# A minibinder against a Microcella CheY-like receiver

The binder covers a largely helical surface on a Microcella response regulator containing a CheY-like receiver. A helix near the target's N terminus presents a strip of nonpolar side chains with aspartates at one end, and beside it a loop leads into the C-terminal helix. All structures and binding effects here come from computation, not measurement.

Target sequence: MAAPDRPATVVVADDDDLVRTVLRMALSSMSLTVREAADSRALAAAVDDGAVDLTILDISIPGPGLAANVALVREAAPDARILILSGDTEVPASEAPLIDDFARKPIDLDELRSRVSHLLGTPSASTP

Starting binder, 85 residues: QERIEIPADVFDILLGMALALASSVEKAAEYADQLRGPSFELAERYLENEIPQVRGSSMSPRSRRRYVRMLRRMLRMVRRARRRQ

The two are predicted to dock like this:
Amino acid sequence: MAAPDRPATVVVADDDDLVRTVLRMALSSMSLTVREAADSRALAAAVDDGAVDLTILDISIPGPGLAANVALVREAAPDARILILSGDTEVPASEAPLIDDFARKPIDLDELRSRVSHLLGTPSASTP
Amino acid sequence: QERIEIPADVFDILLGMALALASSVEKAAEYADQLRGPSFELAERYLENEIPQVRGSSMSPRSRRRYVRMLRRMLRMVRRARRRQ
């Protein structure tokens, strides 16, 4: 498979090991480099460990809460896109302008791929 | 590294099943119904191979048990879908 100069790097932050594992497998099938985080401390480490193009962040990940986690990502990786995943919790209106996309769990595989491709900016063919 | 190679479309169906099982057995079964012909055997072999490899994962013991249960449920669903074909 031909790849760009470097594959895009995605951080998956979710405390549910099973969900995180399945998301990692789905993203790896898209030829993406994936870093995993099970809590906000690991999220901080993952976003500091080199270039990050997208963070997929569970709204309920253990730690200081959505606003603090979004700020943490923005500080460490100001150009990275942020996709919030949530079961039933709404993104507060104050946070909506600070994130790039929001999706409900469970997320369909085609929906996940479509949103990720869009956020990573697929050239000419347009993110589906 | 010891991962069995399967066609991307078969792997996609298995990923779809895994993602759907978080909310609906019926949605996961719909994914299994997309398998055709030799893809059933490939899916079964993949799942059978994955189950013993969970022990080496970095998951917590609780999550490893959940993952094994999910994989076994997926395997039963694939076998059931095969019988309906």
């Amino acid at each position: 498979m031909a790849a760009p100069d470097r594959p895009a790097t995605v951080v998956v932050a979710d405390d549910d090991d099973l969900v995180r594992t399945v998301l990692r497998m789905a993203l790896s099938s898209m030829s993406l480099t994936v870093r995993e985080a099970a809590d906000s401390r690991a999220l901080a480490a993952a976003v500091d460990d080199g270039a990050v193009d997208l963070t997929i962040l569970d709204i309920s990940i253990p730690g200081p809460g959505l606003a603090a986690n979004v700020a943490l990502v923005r500080e460490a990786a100001p150009d990275a896109r942020i996709l919030i995943l949530s079961g039933d919790t709404e993104v507060p209106a104050s946070e909506a302008p600070l994130i790039d996309d929001f999706a409900r769990k469970p997320i369909d595989l085609d929906e996940l791929r479509s949103r990720v491709s869009h956020l990573l900016g697929t050239p000419s063919a347009s993110t589906p | 590294q010891e991962r069995i190679e399967i066609p991307a479309d078969v792997f996609d169906i298995l990923l779809g099943m895994a993602l759907a099982l978080a909310s609906s057995v019926e949605k996961a079964a719909e994914y299994a119904d997309q398998l055709r012909g030799p893809s059933f055997e490939l899916a079964e072999r993949y799942l059978e191979n994955e189950i013993p490899q969970v022990r080496g994962s970095s998951m917590s013991p609780r999550s490893r048990r959940r993952y094994v249960r999910m994989l076994r449920r997926m395997l039963r669903m694939v076998r059931r879908a095969r019988r309906r074909q």

The binder initially engages mainly through helices 1 and 4. Each variant is made from, and compared with, the best design so far, called the baseline.

## 1. L15F/G16K/Y67W/M70Y

This variant is predicted to be strongly deleterious. In the baseline, binder Leu15 rests on target Met25, Ala26 and Leu109, Gly16 grazes target Leu109, and Tyr67 and Met70 cover target Leu18. The variant cannot be placed reliably on the target. Enlarging all these side chains together may overcrowd the interface, but no single substitution can be blamed.

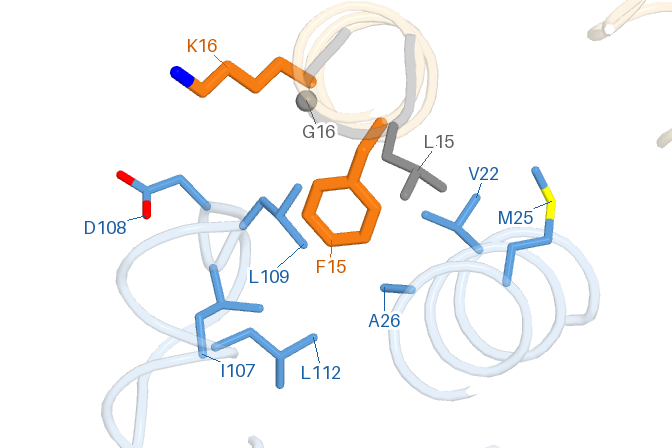
L15F and G16K near target Met25, Ala26 and Leu109, with old side chains gray, new ones orange and target residues blue. Dashes in these pictures mark polar contacts in a single prediction; the discussion ignores those that don't recur across predictions.

## 2. G16N/S23Y

Predicted binding is stronger, and the variant becomes the baseline. Where glycine offered almost nothing, binder Asn16 meets target Asp108 and Leu109 and hydrogen-bonds to the Leu109 backbone. Binder Tyr23 keeps the serine's contact with target Pro106, and also lies against Lys105 and hydrogen-bonds to it. Both substitutions plausibly improve the hold on this edge of the site, although binder Met59 loses contact with target Asp17 and Leu18.

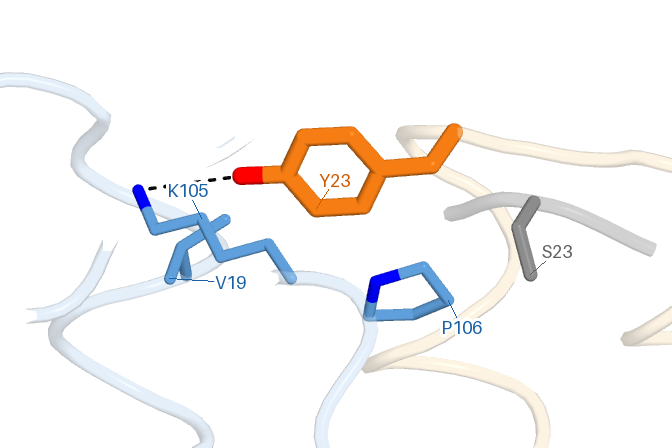
S23Y with target Val19, Lys105 and Pro106.

## 3. Y67M

Predicted affinity falls sharply. In helix 4, binder Tyr67 lay on target Leu18, whereas the methionine meets target Met25 in a shifted pose. The hydrogen bonds from binder Tyr23 to target Lys105 and from binder Ser63 to target Asp17 disappear. The penalty may reflect the displacement of the whole binder more than the missing ring.

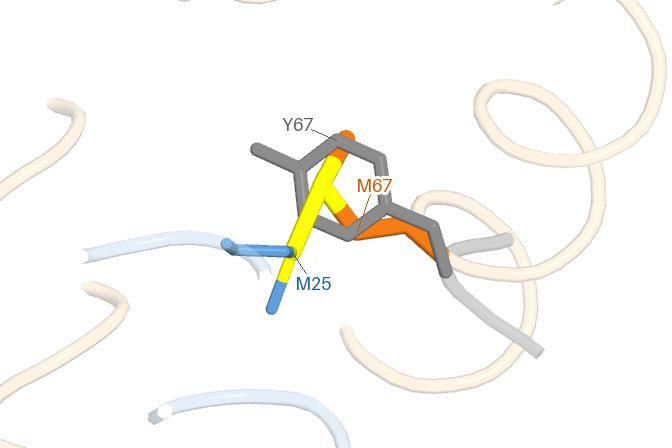
Y67M near target Met25, with the old binder overlaid on the new pose.

## 4. D12S/L15Y/A20D/K27L

Predicted affinity is lower. Binder Ser12 gives up the aspartate's salt bridge to target Arg113 and only brushes Leu109. Binder Tyr15 spreads onto target Val22 and Asp108 and hydrogen-bonds to the Ile107 backbone, but binder Asn16 and Leu19 no longer pack against target Leu109. Binder Asp20 and Leu27 make no lasting contact. The tyrosine's gains may not offset the losses around it.

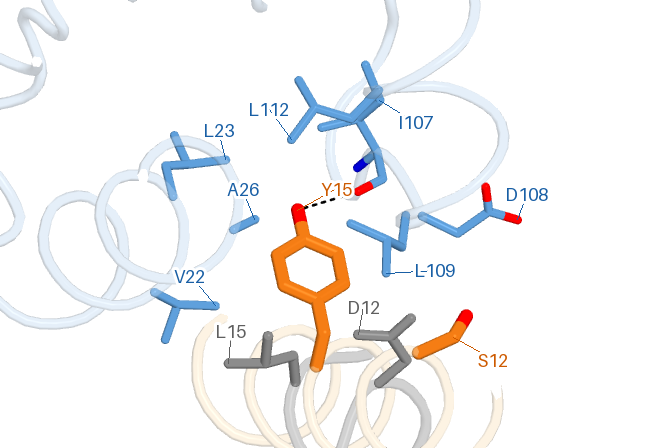
L15Y and D12S near target Val22, Ala26, Ile107 and Leu109.

## 5. D12E/A18V/R66L/M70L

The combination is predicted to be neutral, so the baseline stands. Binder Glu12 preserves the contacts with target Leu109 and Arg113, though it approaches the like-charged Asp110. Binder Val18 and Leu70 keep their predecessors' contacts with target Val22 and Leu18, respectively. Binder Leu66 loses the arginine's salt bridge to target Asp16 and its contact with Leu18, suggesting that these are dispensable or compensated for.

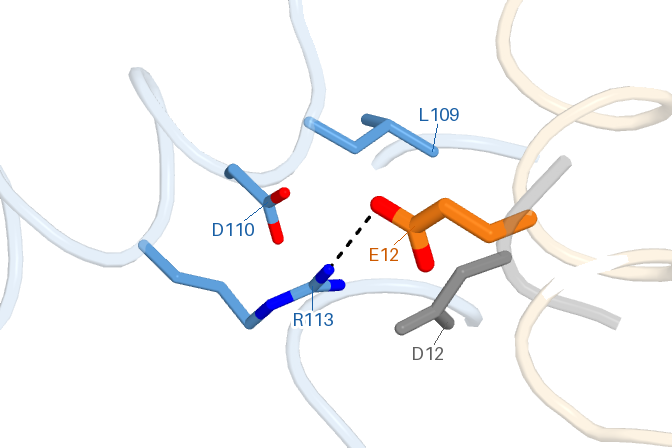
D12E with target Leu109, Asp110 and Arg113.

## 6. A18Y/K27R

These substitutions are predicted to be tolerated, without advantage, and are not kept. Binder Tyr18 reaches target Leu18 in addition to the Val22 that alanine touched. In helix 2, binder Arg27 reaches target Pro106, where lysine had no stable partner. Meanwhile, binder Asp12 slips off target Leu109 and Asn16 off target Asp108, so gains and losses may cancel.

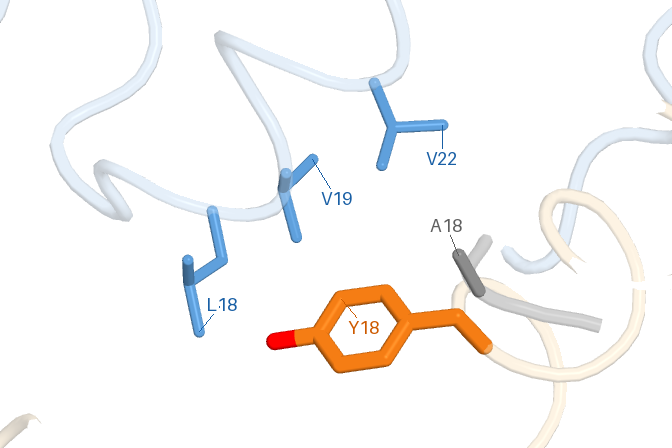
A18Y with target Leu18, Val19 and Val22.

## 7. L19I

Predicted binding is weaker. Binder Leu19, in helix 1, lies against target Val22, Leu23 and Leu109, and isoleucine keeps these contacts except Leu23. The side chains are equal in size, but isoleucine branches nearer the backbone. Shape therefore seems to matter here as well as hydrophobicity.

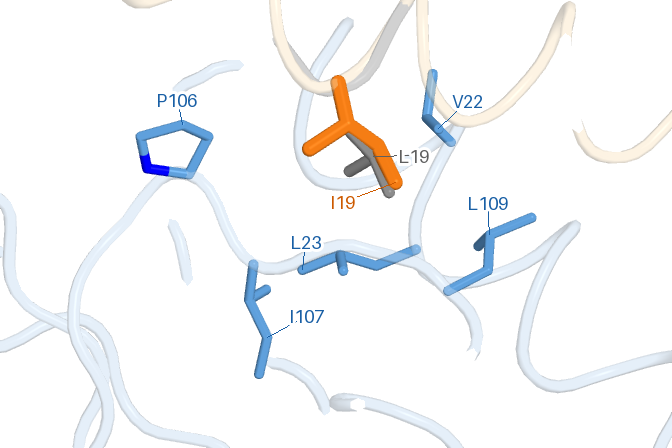
L19I among target Val22, Leu23 and Leu109.

## 8. F11L

Predicted affinity rises, making this the new baseline. Binder Phe11 touched target Met25, while the leucine has no persistent target contact. Binder Leu19 gains target Val19, but Asp12 loses target Leu109 and Ala18 loses target Val22. The contacts do not explain the improvement, though a smaller side chain may let helix 1 settle differently.

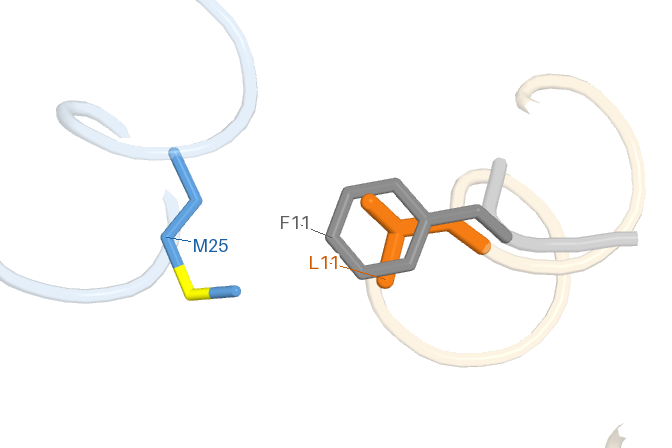
F11L beside target Met25.

## 9. Y67M

On the baseline carrying Leu11, this substitution is predicted to be neutral and is not adopted. The methionine now stays on target Leu18, as the tyrosine did. Together with variant 3, this suggests that the ring is unnecessary provided the pose holds. The same substitution can fare very differently in backgrounds just one residue apart.

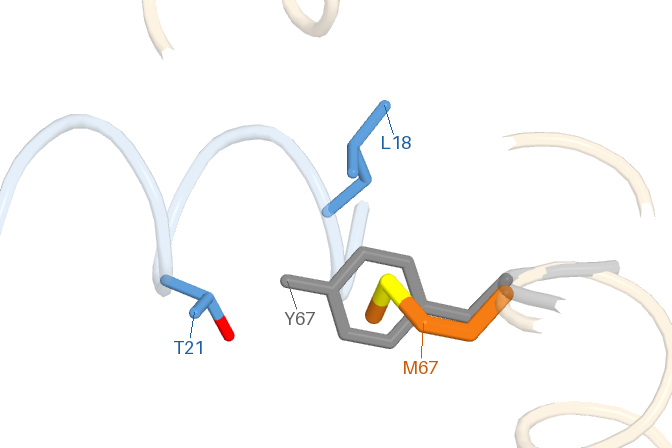
Y67M with target Leu18 and Thr21.

## 10. V25E

This substitution is predicted to be deleterious. Neither valine nor glutamate at this position in binder helix 2 makes a sustained contact with the target. Binder Asp12 regains target Leu109 and Ala18 regains target Val22, while Leu19 loses target Val19. These small changes offer no clear explanation, and the charge may instead disturb the binder's own packing.

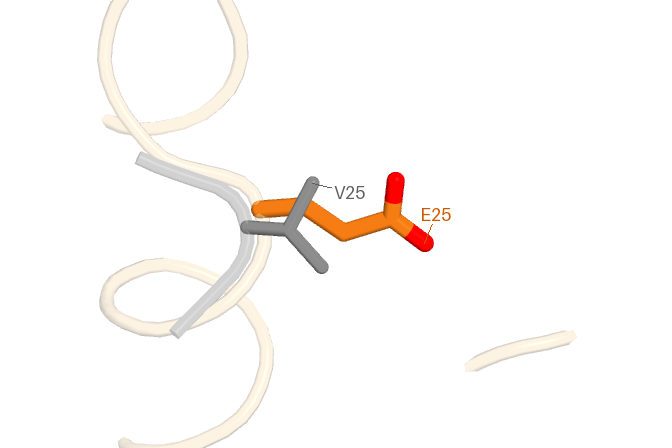
V25E, with no target residue near enough to be drawn.

## 11. A18M/A22L/P52E/M70F

Predicted binding is much stronger, and all four substitutions enter the baseline. Binder Ala18 scarcely reached target Val22, but Met18 lies on both Val22 and Met25. Binder Leu22 covers target Leu18, Val19 and Val22, where alanine made no stable contact. Binder Phe70 retains target Leu18 and adds Val22. Position 52, in helix 3, has no steady partner before or after. Fuller burial of the target's nonpolar strip is the likely reason, though individual contributions are unresolved.

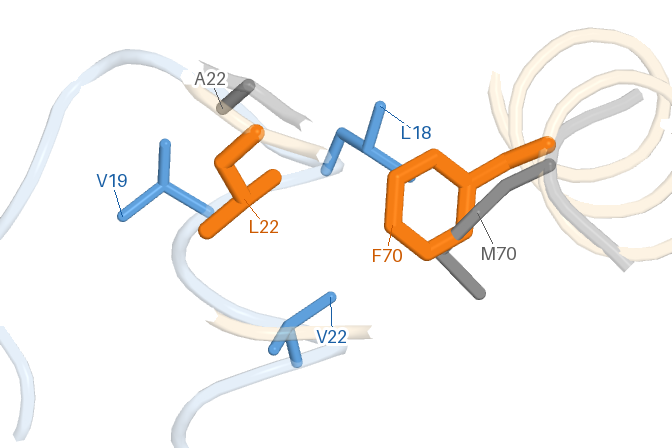
A22L and M70F with target Leu18, Val19 and Val22, the old binder overlaid on the new pose.

## 12. L22Y

Predicted affinity is far lower. Binder Tyr22 keeps target Leu18 and Val19 and gains a hydrogen bond to Asp16, but abandons Val22. Binder Leu15 also loses target Ala26, and Met18 loses target Met25. The long ring probably fits poorly where leucine sat, and a new polar contact does not appear to repay the disrupted packing.

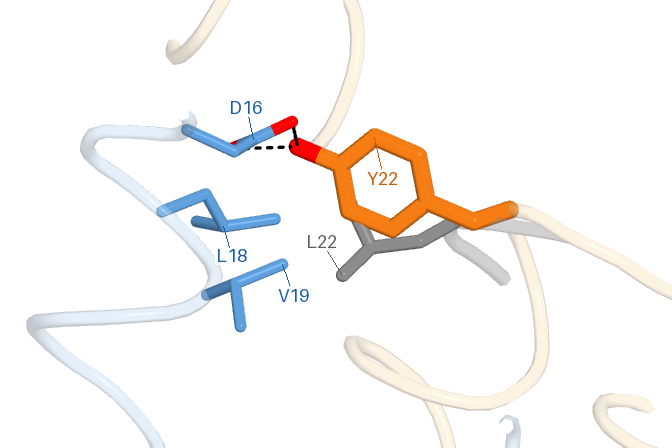
L22Y with target Asp16, Leu18 and Val19, the old binder overlaid on the new pose.

## 13. L15F

Predicted affinity is essentially unchanged, and leucine stays. Binder Phe15 meets the same target Met25, Ala26 and Leu109. Binder Leu19 gains target Ala26, while Glu50 loses target Met25. There appears to be room for a ring here, so L15F need not have caused the result in variant 1, although that background differed.

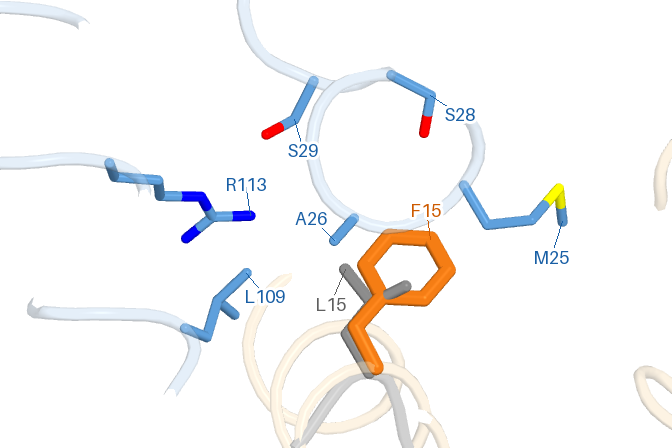
L15F with target Met25, Ala26, Leu109 and Arg113.

## 14. D12P/F70L

The pair is predicted to be severely damaging. Binder Pro12 loses the salt bridge to target Arg113 and hardly reaches Leu109, and proline may also distort helix 1. Binder Leu70 leaves target Val22 and only skims Leu18. Since leucine at 70 appeared in neutral variant 5, the proline is a plausible culprit, but the loss of the phenylalanine's packing could also count.

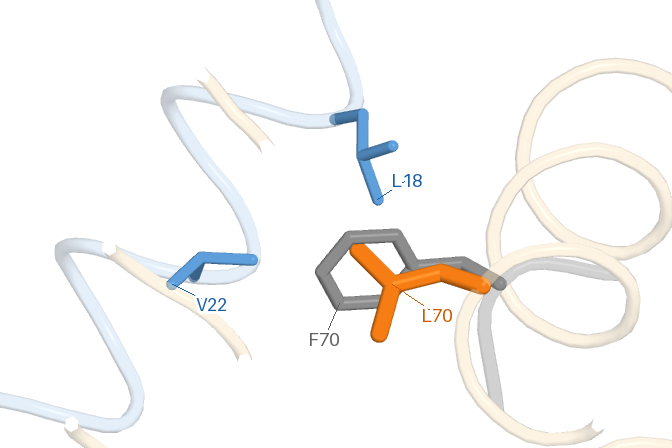
F70L with target Leu18 and Val22.

## 15. R62H/R66E

This variant is predicted to be neutral, and the arginines remain. In helix 4, binder His62 gives up a salt bridge to target Asp17. Binder Glu66 stays on target Leu18 but replaces salt bridges to Asp16 and Asp17 with like-charge proximity. As in variant 5, these charge pairs seem to contribute little, perhaps because water screens them at the rim.

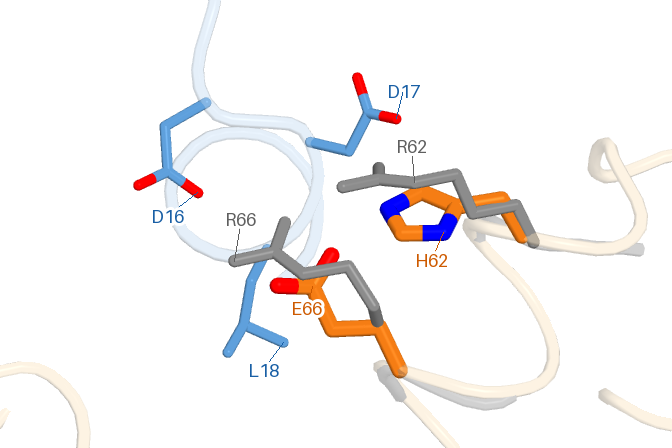
R66E and R62H with target Asp16, Asp17 and Leu18.

## 16. L19F/L22V

Predicted binding is much weaker. Binder Phe19 keeps the leucine's partners and adds target Leu23, Ala26, Ile107 and Leu112. The shorter binder Val22 retains target Val19 but loses Leu18 and Val22, and binder Asn16 loses its hydrogen bond to the target Leu109 backbone. The ring may wedge helix 1 out of position, the valine may leave a gap, or both.

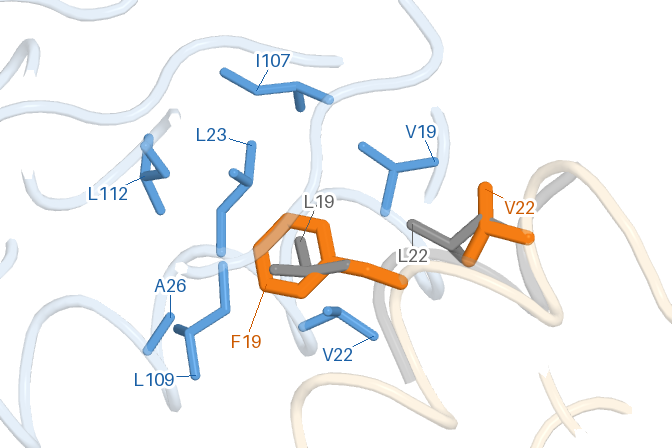
L19F and L22V near target Val19, Val22, Leu23, Ile107 and Leu112.

## 17. F70W

Predicted affinity falls. Binder Trp70 touches target Leu18 and Val22, just as phenylalanine did. Along helix 1, however, binder Leu19 gains target Val19 and Pro106, while Asp12, Leu15 and Met18 lose target Leu109, Ala26 and Met25, respectively. The larger ring probably nudges the binder away from its better fit.

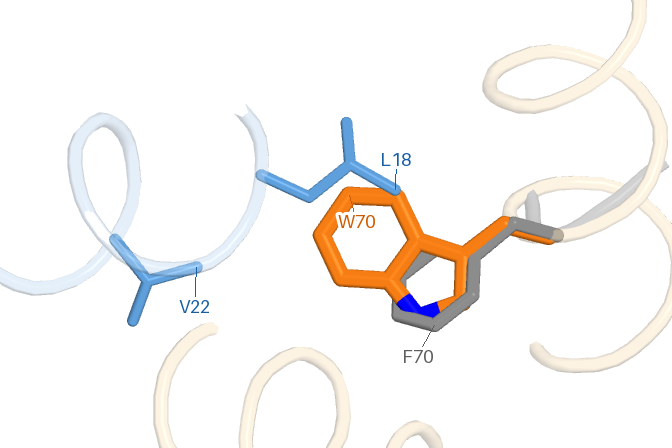
F70W with target Leu18 and Val22, the old binder overlaid on the new pose.

## The final design

The best design is variant 11, which carries F11L/G16N/A18M/A22L/S23Y/P52E/M70F relative to the start. Its predicted binding is much stronger than the starting design's, and its interface is modelled with confidence.

Final sequence: QERIEIPADVLDILLNMMLALLYSVEKAAEYADQLRGPSFELAERYLENEIEQVRGSSMSPRSRRRYVRFLRRMLRMVRRARRRQ

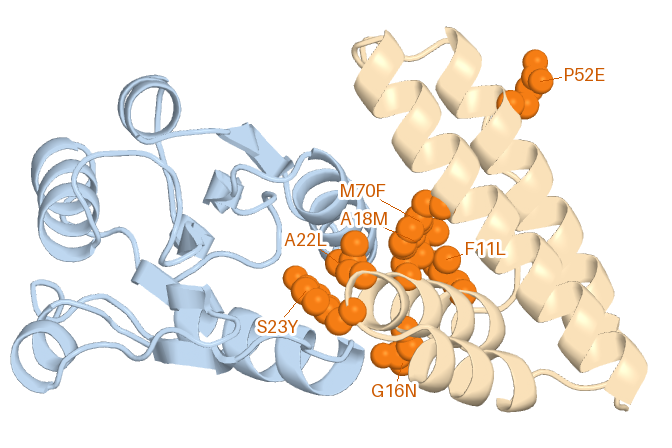
The final complex, with the target pale blue, the binder pale orange and side chains that differ from the start as orange spheres.

## What this target wants from a binder

The predictions favor closely fitted nonpolar cover over target Leu18, Val19, Val22, Met25, Ala26 and Leu109. On the binder, leucine is preferred at 19 and 22, and phenylalanine over tryptophan at 70. Methionine at 18 belongs to the most successful combination, while position 15 accepts leucine or phenylalanine.

Along the neighboring edge, the predictions favor binder Asn16, hydrogen-bonded to the target Leu109 backbone, together with Tyr23 against target Lys105 and Pro106. An acidic residue at binder position 12 pairs with target Arg113 and seems worth keeping, although it was removed only alongside other substitutions. The binder arginines facing target Asp16 and Asp17 appear replaceable. Tyrosine is the safer choice at binder position 67, where methionine's effect depends on the background.

On the binder, the predictions argue against isoleucine at 19, tyrosine at 22, glutamate at 25 and, less certainly, proline at 12. They also prefer leucine to phenylalanine at 11, despite the contact lost. Extra bulk or a new hydrogen bond is favored only when the surrounding packing largely survives it.